Designing an antibody Fv against a bacterial PilT domain protein

The starting design is an antibody Fv that sits on a mostly helical surface of its target, a bacterial PilT protein domain protein. It holds on through the three CDR loops of its heavy chain.

Target sequence: MKSYVFDTNILLRYFLEDLEIHYAKAVEVVREIEDEKAIGRLSIVVVAETIWTFGSVYKLNRNIILEQLLQLIALKNMRIIETKKNILMEVLKKMIKNKFDFVDNYLSEIASKKEIFSFDKDFEKLFR

Starting design: VH: EVQLVESGGGVVQPGGSLRLSCVASGFFHFERRMNWVRQAPGKGLEWVAFVQPILGKKYYAESVRGRFTISRDDSKNTVFLQMDSLRPEDTAIYYCAKEEVELSDDGVTRYFLHWGQGTLVTVSS VL: QSALTQPASVSGSPGQSITISCTGTTSDDGDDDLVSWYQQHPGKAPKAIIFDVSKRLSGISNRFSGSKFGNTASLTISGLQAEDEADYYCAATDDNREVLFGGGTKVTVL

This is the structural model for those sequences.
């Protein structure tokens, strides 16, 4: 079964639809993954960069891309390279409910409160 | 399956206004290009408007530019057509049509795979 | 590209083949070549039958075929049947992201 590793630009073209040929190529690959004819592999660094670019470069509400990423990651044949899929999904769901960046939310899901070494006094708000 | 439901049609006088809605439901995985296409009684199809998802760039047929405004709510997968300064020649069934995009040997091909059943707009005295 | 010209009507007897033309005026190289075709029965919404000139949509009979020569696209219906009686439209997208429909062709089965 064919496997695709996504870079940030693929996700941006796919979600923003601003370059027609690149969008059409991304749609073709996502359809193969949705149809379970291919595997998509997604790095957490690409996810973080996509979220940052959406907000900082395009000046768009980050919750839009968070919801889009949750739907894409929920596809059966989407795999996360560095961590379990459910961990990344919880990170994105937390980001919808707070204003901390991706890294802060990610650290809160992979480490205990005791382990966190941070100068940010508000970091404790990420632990339930 | 994908379903498109238009609403908001009715009878208005020339110079009046109406607001149409199209709600998409069923399968929705990121392909959200919805267009308005109209058909006057006994006439052919005429494309009316499109709004790009998320970035929001708007495209209009020349016949409606300046009088119609398209918009969308990305969170509800809904597009709207605000029709102002209506004329008798705007009388038509207004369809919502979902655009499909695919690679072609020569670039990109587009077609309207999913259509609603339409909503009737009548502009008469 | 300002217009897609179709014949107003085409007729044929059951079992015959008919062809509907869709001719564009040349405005830009290549962009007008990617025609799609739609069938519309009375009182119904249009239904896509062919895209990318010749690609048949899922569930569409192989009696429907599309082709292109120069600036003219063609829809051919072979083995004409009573249910093929409908209006048929071609469509293309121009360089400005605007969609252009042909005027439509009424197909009558005699």
């Amino acid at each position: 079964m064919k496997s695709y590793v996504f870079d940030t630009n693929i996700l941006l073209r796919y979600f923003l639809e601003d370059l027609e040929i690149h969008y059409a190529k991304a749609v073709e690959v996502v359809r193969e993954i949705e149809d379970e004819k291919a595997i998509g592999r997604l790095s957490i660094v690409v996810v973080a960069e996509t979220i940052w670019t959406f907000g900082s470069v395009y000046k768009l509400n980050r919750n839009i891309i968070l919801e889009q990423l949750l739907q894409l990651i929920a596809l059966k044949n989407m795999r996360i390279i560095e961590t379990k899929k459910n961990i990344l999904m919880e990170v994105l769901k937390k980001m919808i409910k707070n204003k901390f960046d991706f890294v802060d939310n990610y650290l809160s899901e992979i480490a205990s409160k005791k382990e966190i070494f941070s100068f940010d006094k508000d970091f404790e708000k990420l632990f339930r | 399956e994908v379903q498109l439901v238009e609403s908001g049609g009715g009878v208005v006088q020339p110079g009046g206004s109406l607001r149409l809605s199209c709600v998409a439901s069923g399968f929705f995985h990121f392909e959200r290009r919805m267009n308005w296409v109209r058909q006057a009684p006994g006439k052919g199809l005429e494309w009316v408007a499109f709004v790009q998802p998320i970035l929001g760039k708007k495209y209009y047929a020349e016949s409606v530019r300046g009088r119609f405004t398209i918009s969308r709510d990305d969170s509800k997968n809904t597009v709207f057509l605000q029709m102002d300064s209506l004329r008798p020649e705007d009388t038509a069934i207004y369809y919502c049509a979902k655009e499909e995009v695919e690679l072609s040997d020569d670039g990109v091909t587009r077609y309207f795979l999913h259509w609603g059943q339409g909503t009737l707009v009548t502009v008469s005295s | 590209q300002s217009a897609l010209t179709q014949p107003a009507s085409v007729s044929g007897s059951p079992g015959q083949s008919i062809t509907i033309s869709c001719t564009g005026t040349t405005s830009d190289d290549g962009d007008d070549d990617l025609v799609s075709w739609y069938q519309q029965h009375p009182g119904k919404a249009p239904k896509a039958i062919i895209f990318d000139v010749s690609k048949r949509l899922s569930g569409i009979s192989n009696r429907f075929s599309g082709s292109k020569f120069g600036n003219t696209a063609s829809l051919t219906i072979s083995g004409l049947q009573a249910e093929d009686e409908a209006d048929y439209y071609c469509a293309a997208t121009d360089d400005n992201r605007e969609v252009l429909f042909g005027g439509g062709t009424k197909v009558t089965v005699l």

Residues are numbered sequentially along each chain, not by an antibody scheme. In CDR-H1, heavy R33 forms salt bridges with target E17 and E20. In CDR-H2, heavy Q52 hydrogen-bonds to the backbone of target L16 and E17, while heavy I54 rests against target F15, F54 and I64. CDR-H3 lays heavy V101, L103 and V108 around target A24, and pairs heavy E100 and E102 with target R31 and heavy R110 with target E20.

Every structure and every change in binding described here is computed, and none has been measured.

1. What happens when heavy V101I enlarges a hydrophobic side chain in CDR-H3? The mutation is predicted to be neutral, and the starting sequence remains the working design. Isoleucine lies against target Y23 and A24 just as valine does, so the extra carbon appears to fit without adding anything useful.

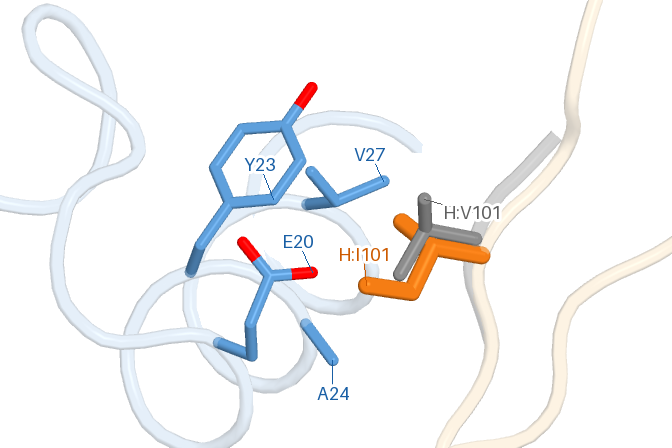
Heavy V101I, with the old side chain in gray, the new one in orange, and target E20, Y23, A24 and V27 in blue. Dashes in these pictures mark polar contacts in a single prediction; the text follows the consensus of the predictions, so the two can differ.

2. How does the pair heavy P53G/R110Y fare? The modelled interface improves, and both mutations enter the working design. Proline lay against target E17, whereas glycine only grazes target F15, L16 and E17. Tyrosine rests on target E20 in place of arginine's salt bridge. Heavy I54 gains a backbone-to-backbone hydrogen bond with target F15, and heavy F28 reaches target E34 and L75, although some contacts go, including the salt bridge from heavy R33 to target E20. Removing the proline ring may let CDR-H2 settle against the target backbone, but this round cannot divide the credit between the mutations.

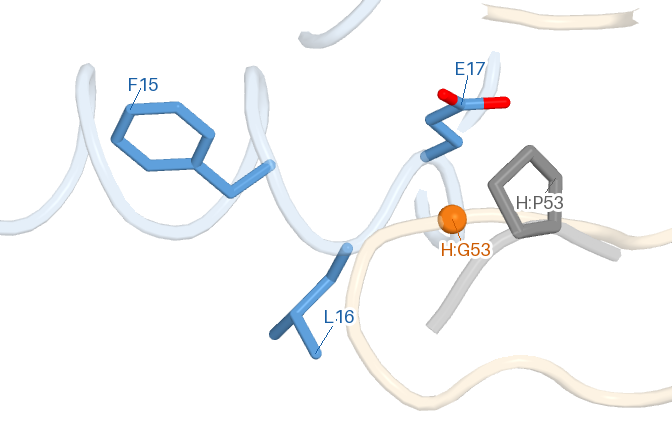
Heavy P53G beside target F15, L16 and E17.

3. What does heavy L103P do to the fit of CDR-H3? It gives a poorer predicted binder, so leucine stays. Proline still meets target A24 and K25 and adds target E28, but heavy V101 loses its contact with target V27 and its backbone hydrogen bond to target R31. The ring plausibly reshapes the loop, at a cost that new contacts from heavy R33 and Q52 do not repay.

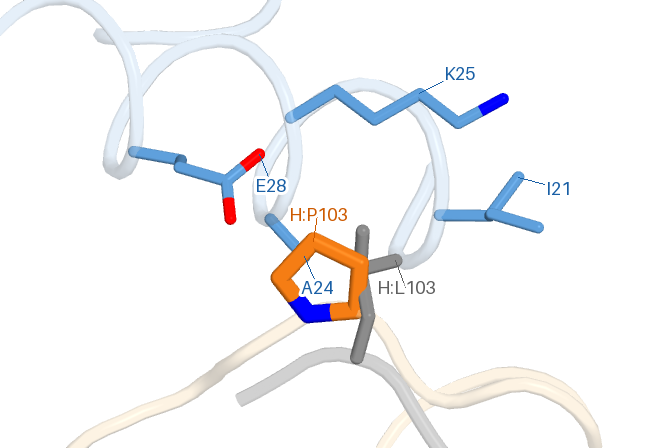
Heavy L103P with target I21, A24, K25 and E28.

4. What follows when heavy R33K exchanges one positive side chain for another? The exchange is predicted to be severely damaging and is dropped. Lysine keeps both the salt bridge to target E17 and the contact with target Y23. Elsewhere, target Q68 loses touch with heavy I54 and gains a hydrogen bond from heavy R32. These small shifts do not explain so large an effect.

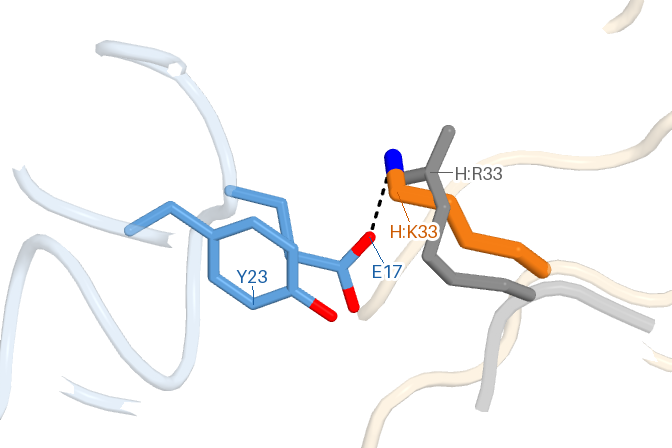
Heavy R33K next to target E17 and Y23.

5. How does the design respond to heavy V101S/light R97F? It becomes a far poorer predicted binder, and neither mutation is kept. Beforehand, heavy V101 lies against target Y23, A24 and V27 and hydrogen-bonds through its backbone to target R31, while light R97 only brushes target E20. The mutant cannot be placed reliably on the target, so its contacts are unknown. Losing valine's hydrophobic surface is a plausible cause, but the light-chain mutation could also be responsible.

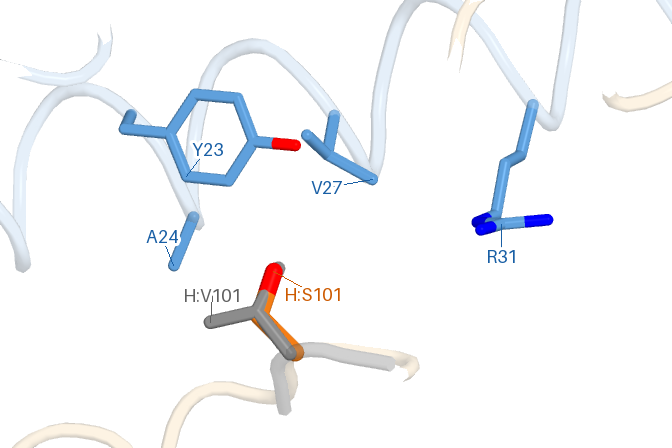
Heavy V101S with target Y23, A24, V27 and R31.

6. What comes of adding a positive charge to CDR-H2 with heavy Q52K? The mutation is predicted to be beneficial and joins the working design. Lysine keeps glutamine's hydrogen bond to the backbone of target E17. Heavy R33 now also rests against that glutamate, while heavy F30 leaves target Q71. The charge probably suits the acidic stretch of target E17, D18 and E20, although lysine forms no salt bridge in this model.

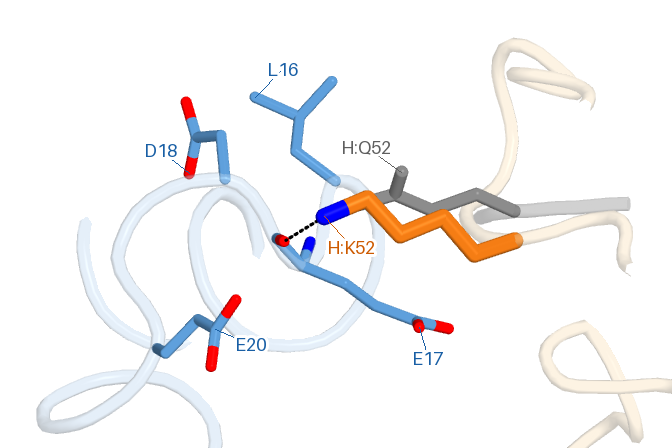
Heavy Q52K near target L16, E17, D18 and E20.

7. What is the effect of heavy R33Q, which is polar but uncharged? The modelled interface deteriorates, and arginine is retained. A hydrogen bond replaces the salt bridge to target E17, the contact with target Y23 disappears, and heavy F28 parts from target L72 and L75. The penalty is milder than lysine's on the earlier working design, which suggests that charge alone is not what this position needs.

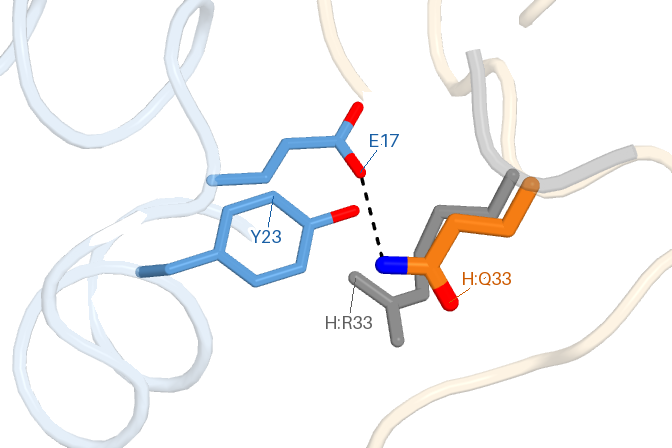
Heavy R33Q alongside target E17 and Y23.

8. How does an aromatic ring fare in CDR-H2, as heavy L55Y? It is predicted to be harmful and is not carried forward. Tyrosine preserves leucine's contacts with target L16 and Y58, adds target L60, and hydrogen-bonds to the backbone of target Y58. Heavy R32 also gains a bond to the backbone of target Y14. These gains leave the result unexplained: more contacts need not mean a better design.

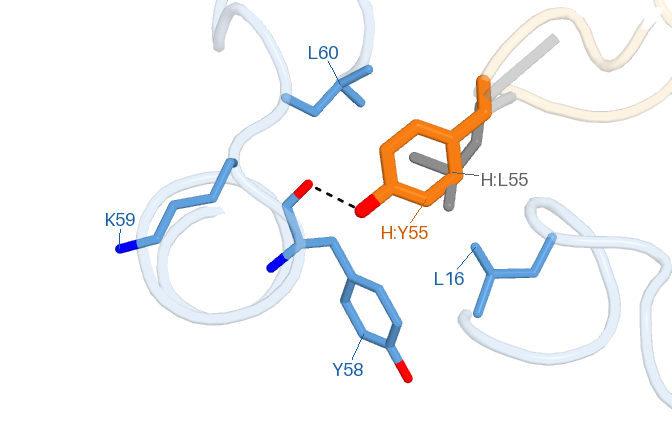
Heavy L55Y with target L16, Y58, K59 and L60.

9. What happens when heavy E102Y replaces an acid in CDR-H3? The mutation is predicted to be harmless, and the working design stays as it is. The salt bridge to target R31 goes, and tyrosine finds no lasting partner. Heavy E100 also pairs with target R31, and light R97 gains a salt bridge to target E20, either of which may cushion the loss.

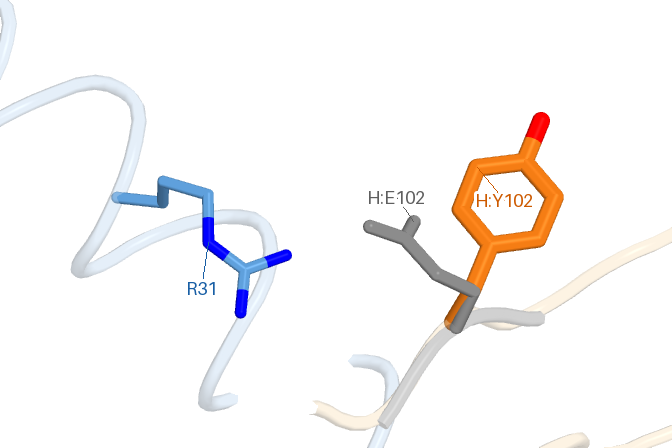
Heavy E102Y and target R31.

10. Where does heavy I54P leave the design? It is predicted to be strongly deleterious, so isoleucine remains. Proline still touches target F15, L16, F54 and L60 but no longer reaches target I64, I65 or Q68. The backbone hydrogen bond to target F15 also vanishes, as expected for a residue with no amide hydrogen to donate. Both the reach of the side chain and the backbone bond probably matter.

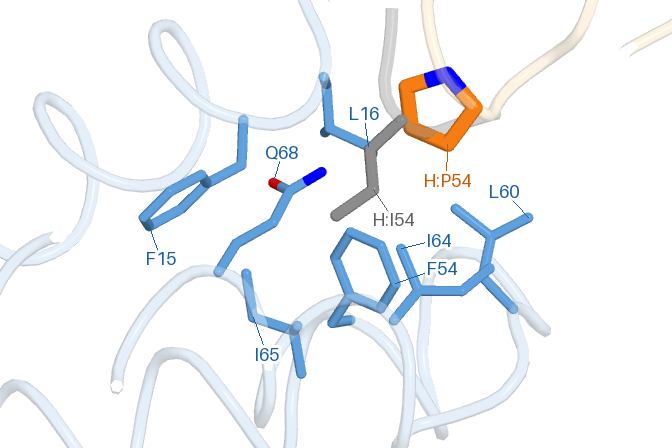
Heavy I54P among target F15, L16, F54, L60, I64, I65 and Q68.

11. What results from trading a ring for a small polar group with heavy F30S? The trade is predicted to be tolerated, with no clear gain, and is not adopted. Phenylalanine leans on target Q68, whereas serine hydrogen-bonds to it and uses its backbone to bond with target Y14. Heavy F28 loses target V30 and L72, so the polar gains may roughly balance the lost packing.

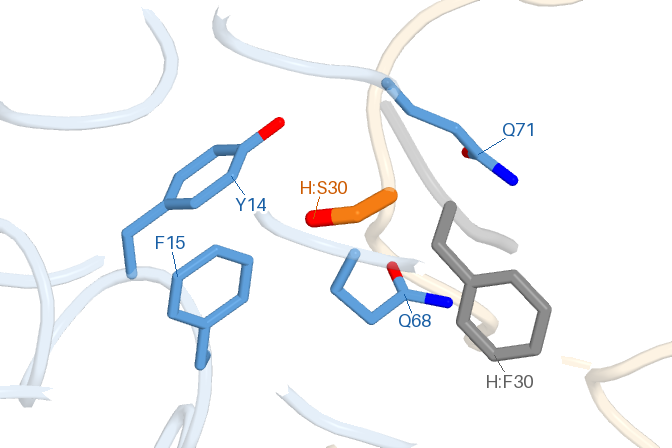
Heavy F30S near target Y14, F15, Q68 and Q71.

12. What does the small side chain introduced by heavy G53S do? The modelled interface deteriorates sharply, and glycine stays. Where glycine made only faint contact, serine hydrogen-bonds with target L16 and E17. However, heavy I54 loses its backbone bond to target F15 and its contact with target I65, and heavy L55 leaves target Y58. A side chain here seems to displace the loop, which fits the absence of that same backbone bond with the original proline.

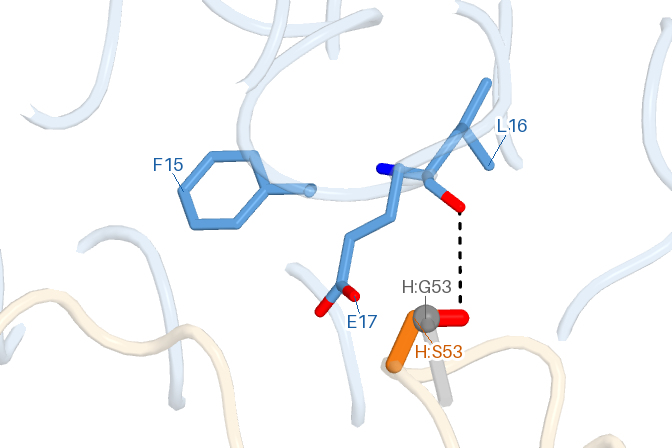
Heavy G53S beside target F15, L16 and E17.

13. How does heavy Y110N affect the interface? It yields a better predicted binder, which becomes the working design. Tyrosine touched and hydrogen-bonded to target E20, while asparagine has no persistent contact with the target. Instead, heavy R33 and K52 both gain salt bridges to target E20, and heavy R32 bonds to the backbone of target Y14. The smaller residue may free the glutamate for these charged partners, outweighing some packing lost by heavy F28 and V101.

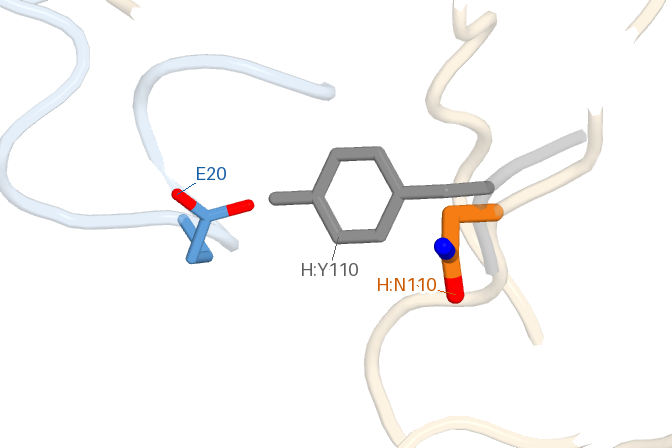
Heavy Y110N and target E20.

14. What happens when heavy H29F puts a more hydrophobic ring in CDR-H1? It is predicted to be very harmful, and histidine is kept. Histidine lies against target E34, whereas phenylalanine moves to target Y14, Q71 and L72. That relocation might strain the loop, but the contacts alone do not account for the size of the penalty.

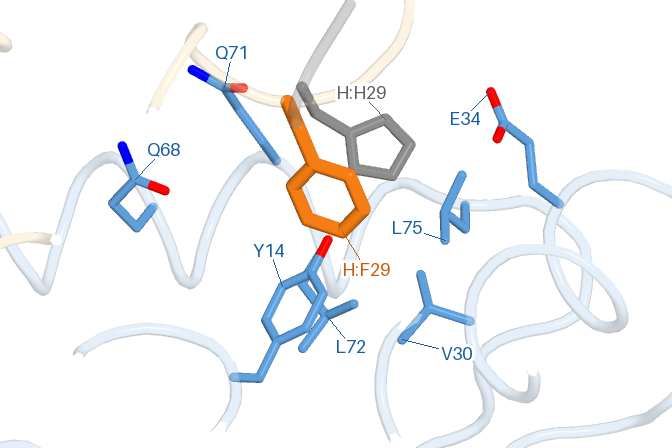
Heavy H29F with target Y14, V30, E34, Q68, Q71, L72 and L75.

15. How does the nonpolar substitution heavy R33L turn out? It makes a much poorer predicted binder and is set aside. Leucine keeps the contact with target Y23 but gives up the salt bridges to target E17 and E20. New packing of heavy F30 on target Q71 and L72 apparently cannot compensate. Taken with lysine and glutamine, this suggests that the site favors arginine's combination of charge, reach and a flat hydrogen-bonding group.

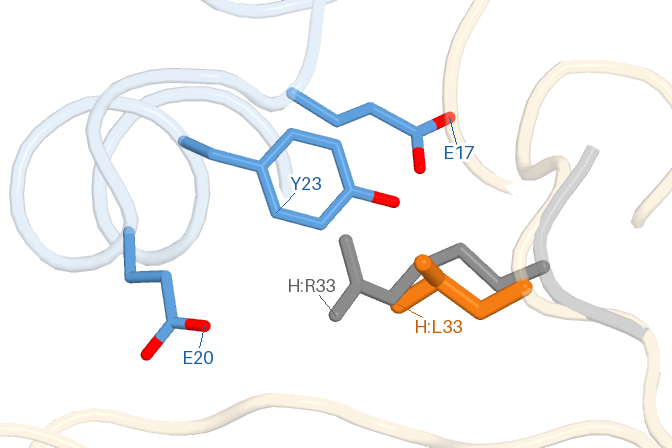
Heavy R33L next to target E17, E20 and Y23.

The best design overall is the one from round 13. It differs from the start by heavy Q52K/P53G/R110N and is a far better predicted binder, with a confidently modelled interface.

Final design: VH: EVQLVESGGGVVQPGGSLRLSCVASGFFHFERRMNWVRQAPGKGLEWVAFVKGILGKKYYAESVRGRFTISRDDSKNTVFLQMDSLRPEDTAIYYCAKEEVELSDDGVTNYFLHWGQGTLVTVSS VL: QSALTQPASVSGSPGQSITISCTGTTSDDGDDDLVSWYQQHPGKAPKAIIFDVSKRLSGISNRFSGSKFGNTASLTISGLQAEDEADYYCAATDDNREVLFGGGTKVTVL

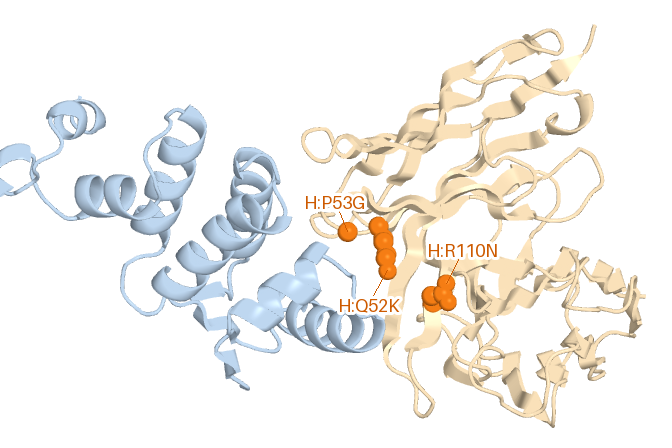
The whole final complex, with the target in pale blue, the binder in pale orange, and the side chains that differ from the start as orange spheres.

Against this target, the predictions favor positive side chains facing target E17 and E20: arginine specifically at heavy 33 and lysine at heavy 52, supported by heavy R32. At heavy 110, a small polar asparagine does better than tyrosine, apparently by leaving target E20 to those partners.

In CDR-H2, they favor glycine at heavy 53 and isoleucine at heavy 54, which bonds to the backbone of target F15 and covers the hydrophobic patch around it, with leucine preferred to tyrosine at heavy 55. In CDR-H3, aliphatic side chains at heavy 101, 103 and 108 cover the helix around target A24, and heavy E100 pairs with target R31. There is some latitude, since heavy V101I, E102Y and F30S each change little.

The predictions argue against proline at heavy 54 or 103, serine at heavy 53, phenylalanine at heavy 29, and every tested replacement of heavy R33. They also favor judging a mutation by the whole interface, because a residue can gain contacts of its own while its neighbors lose theirs.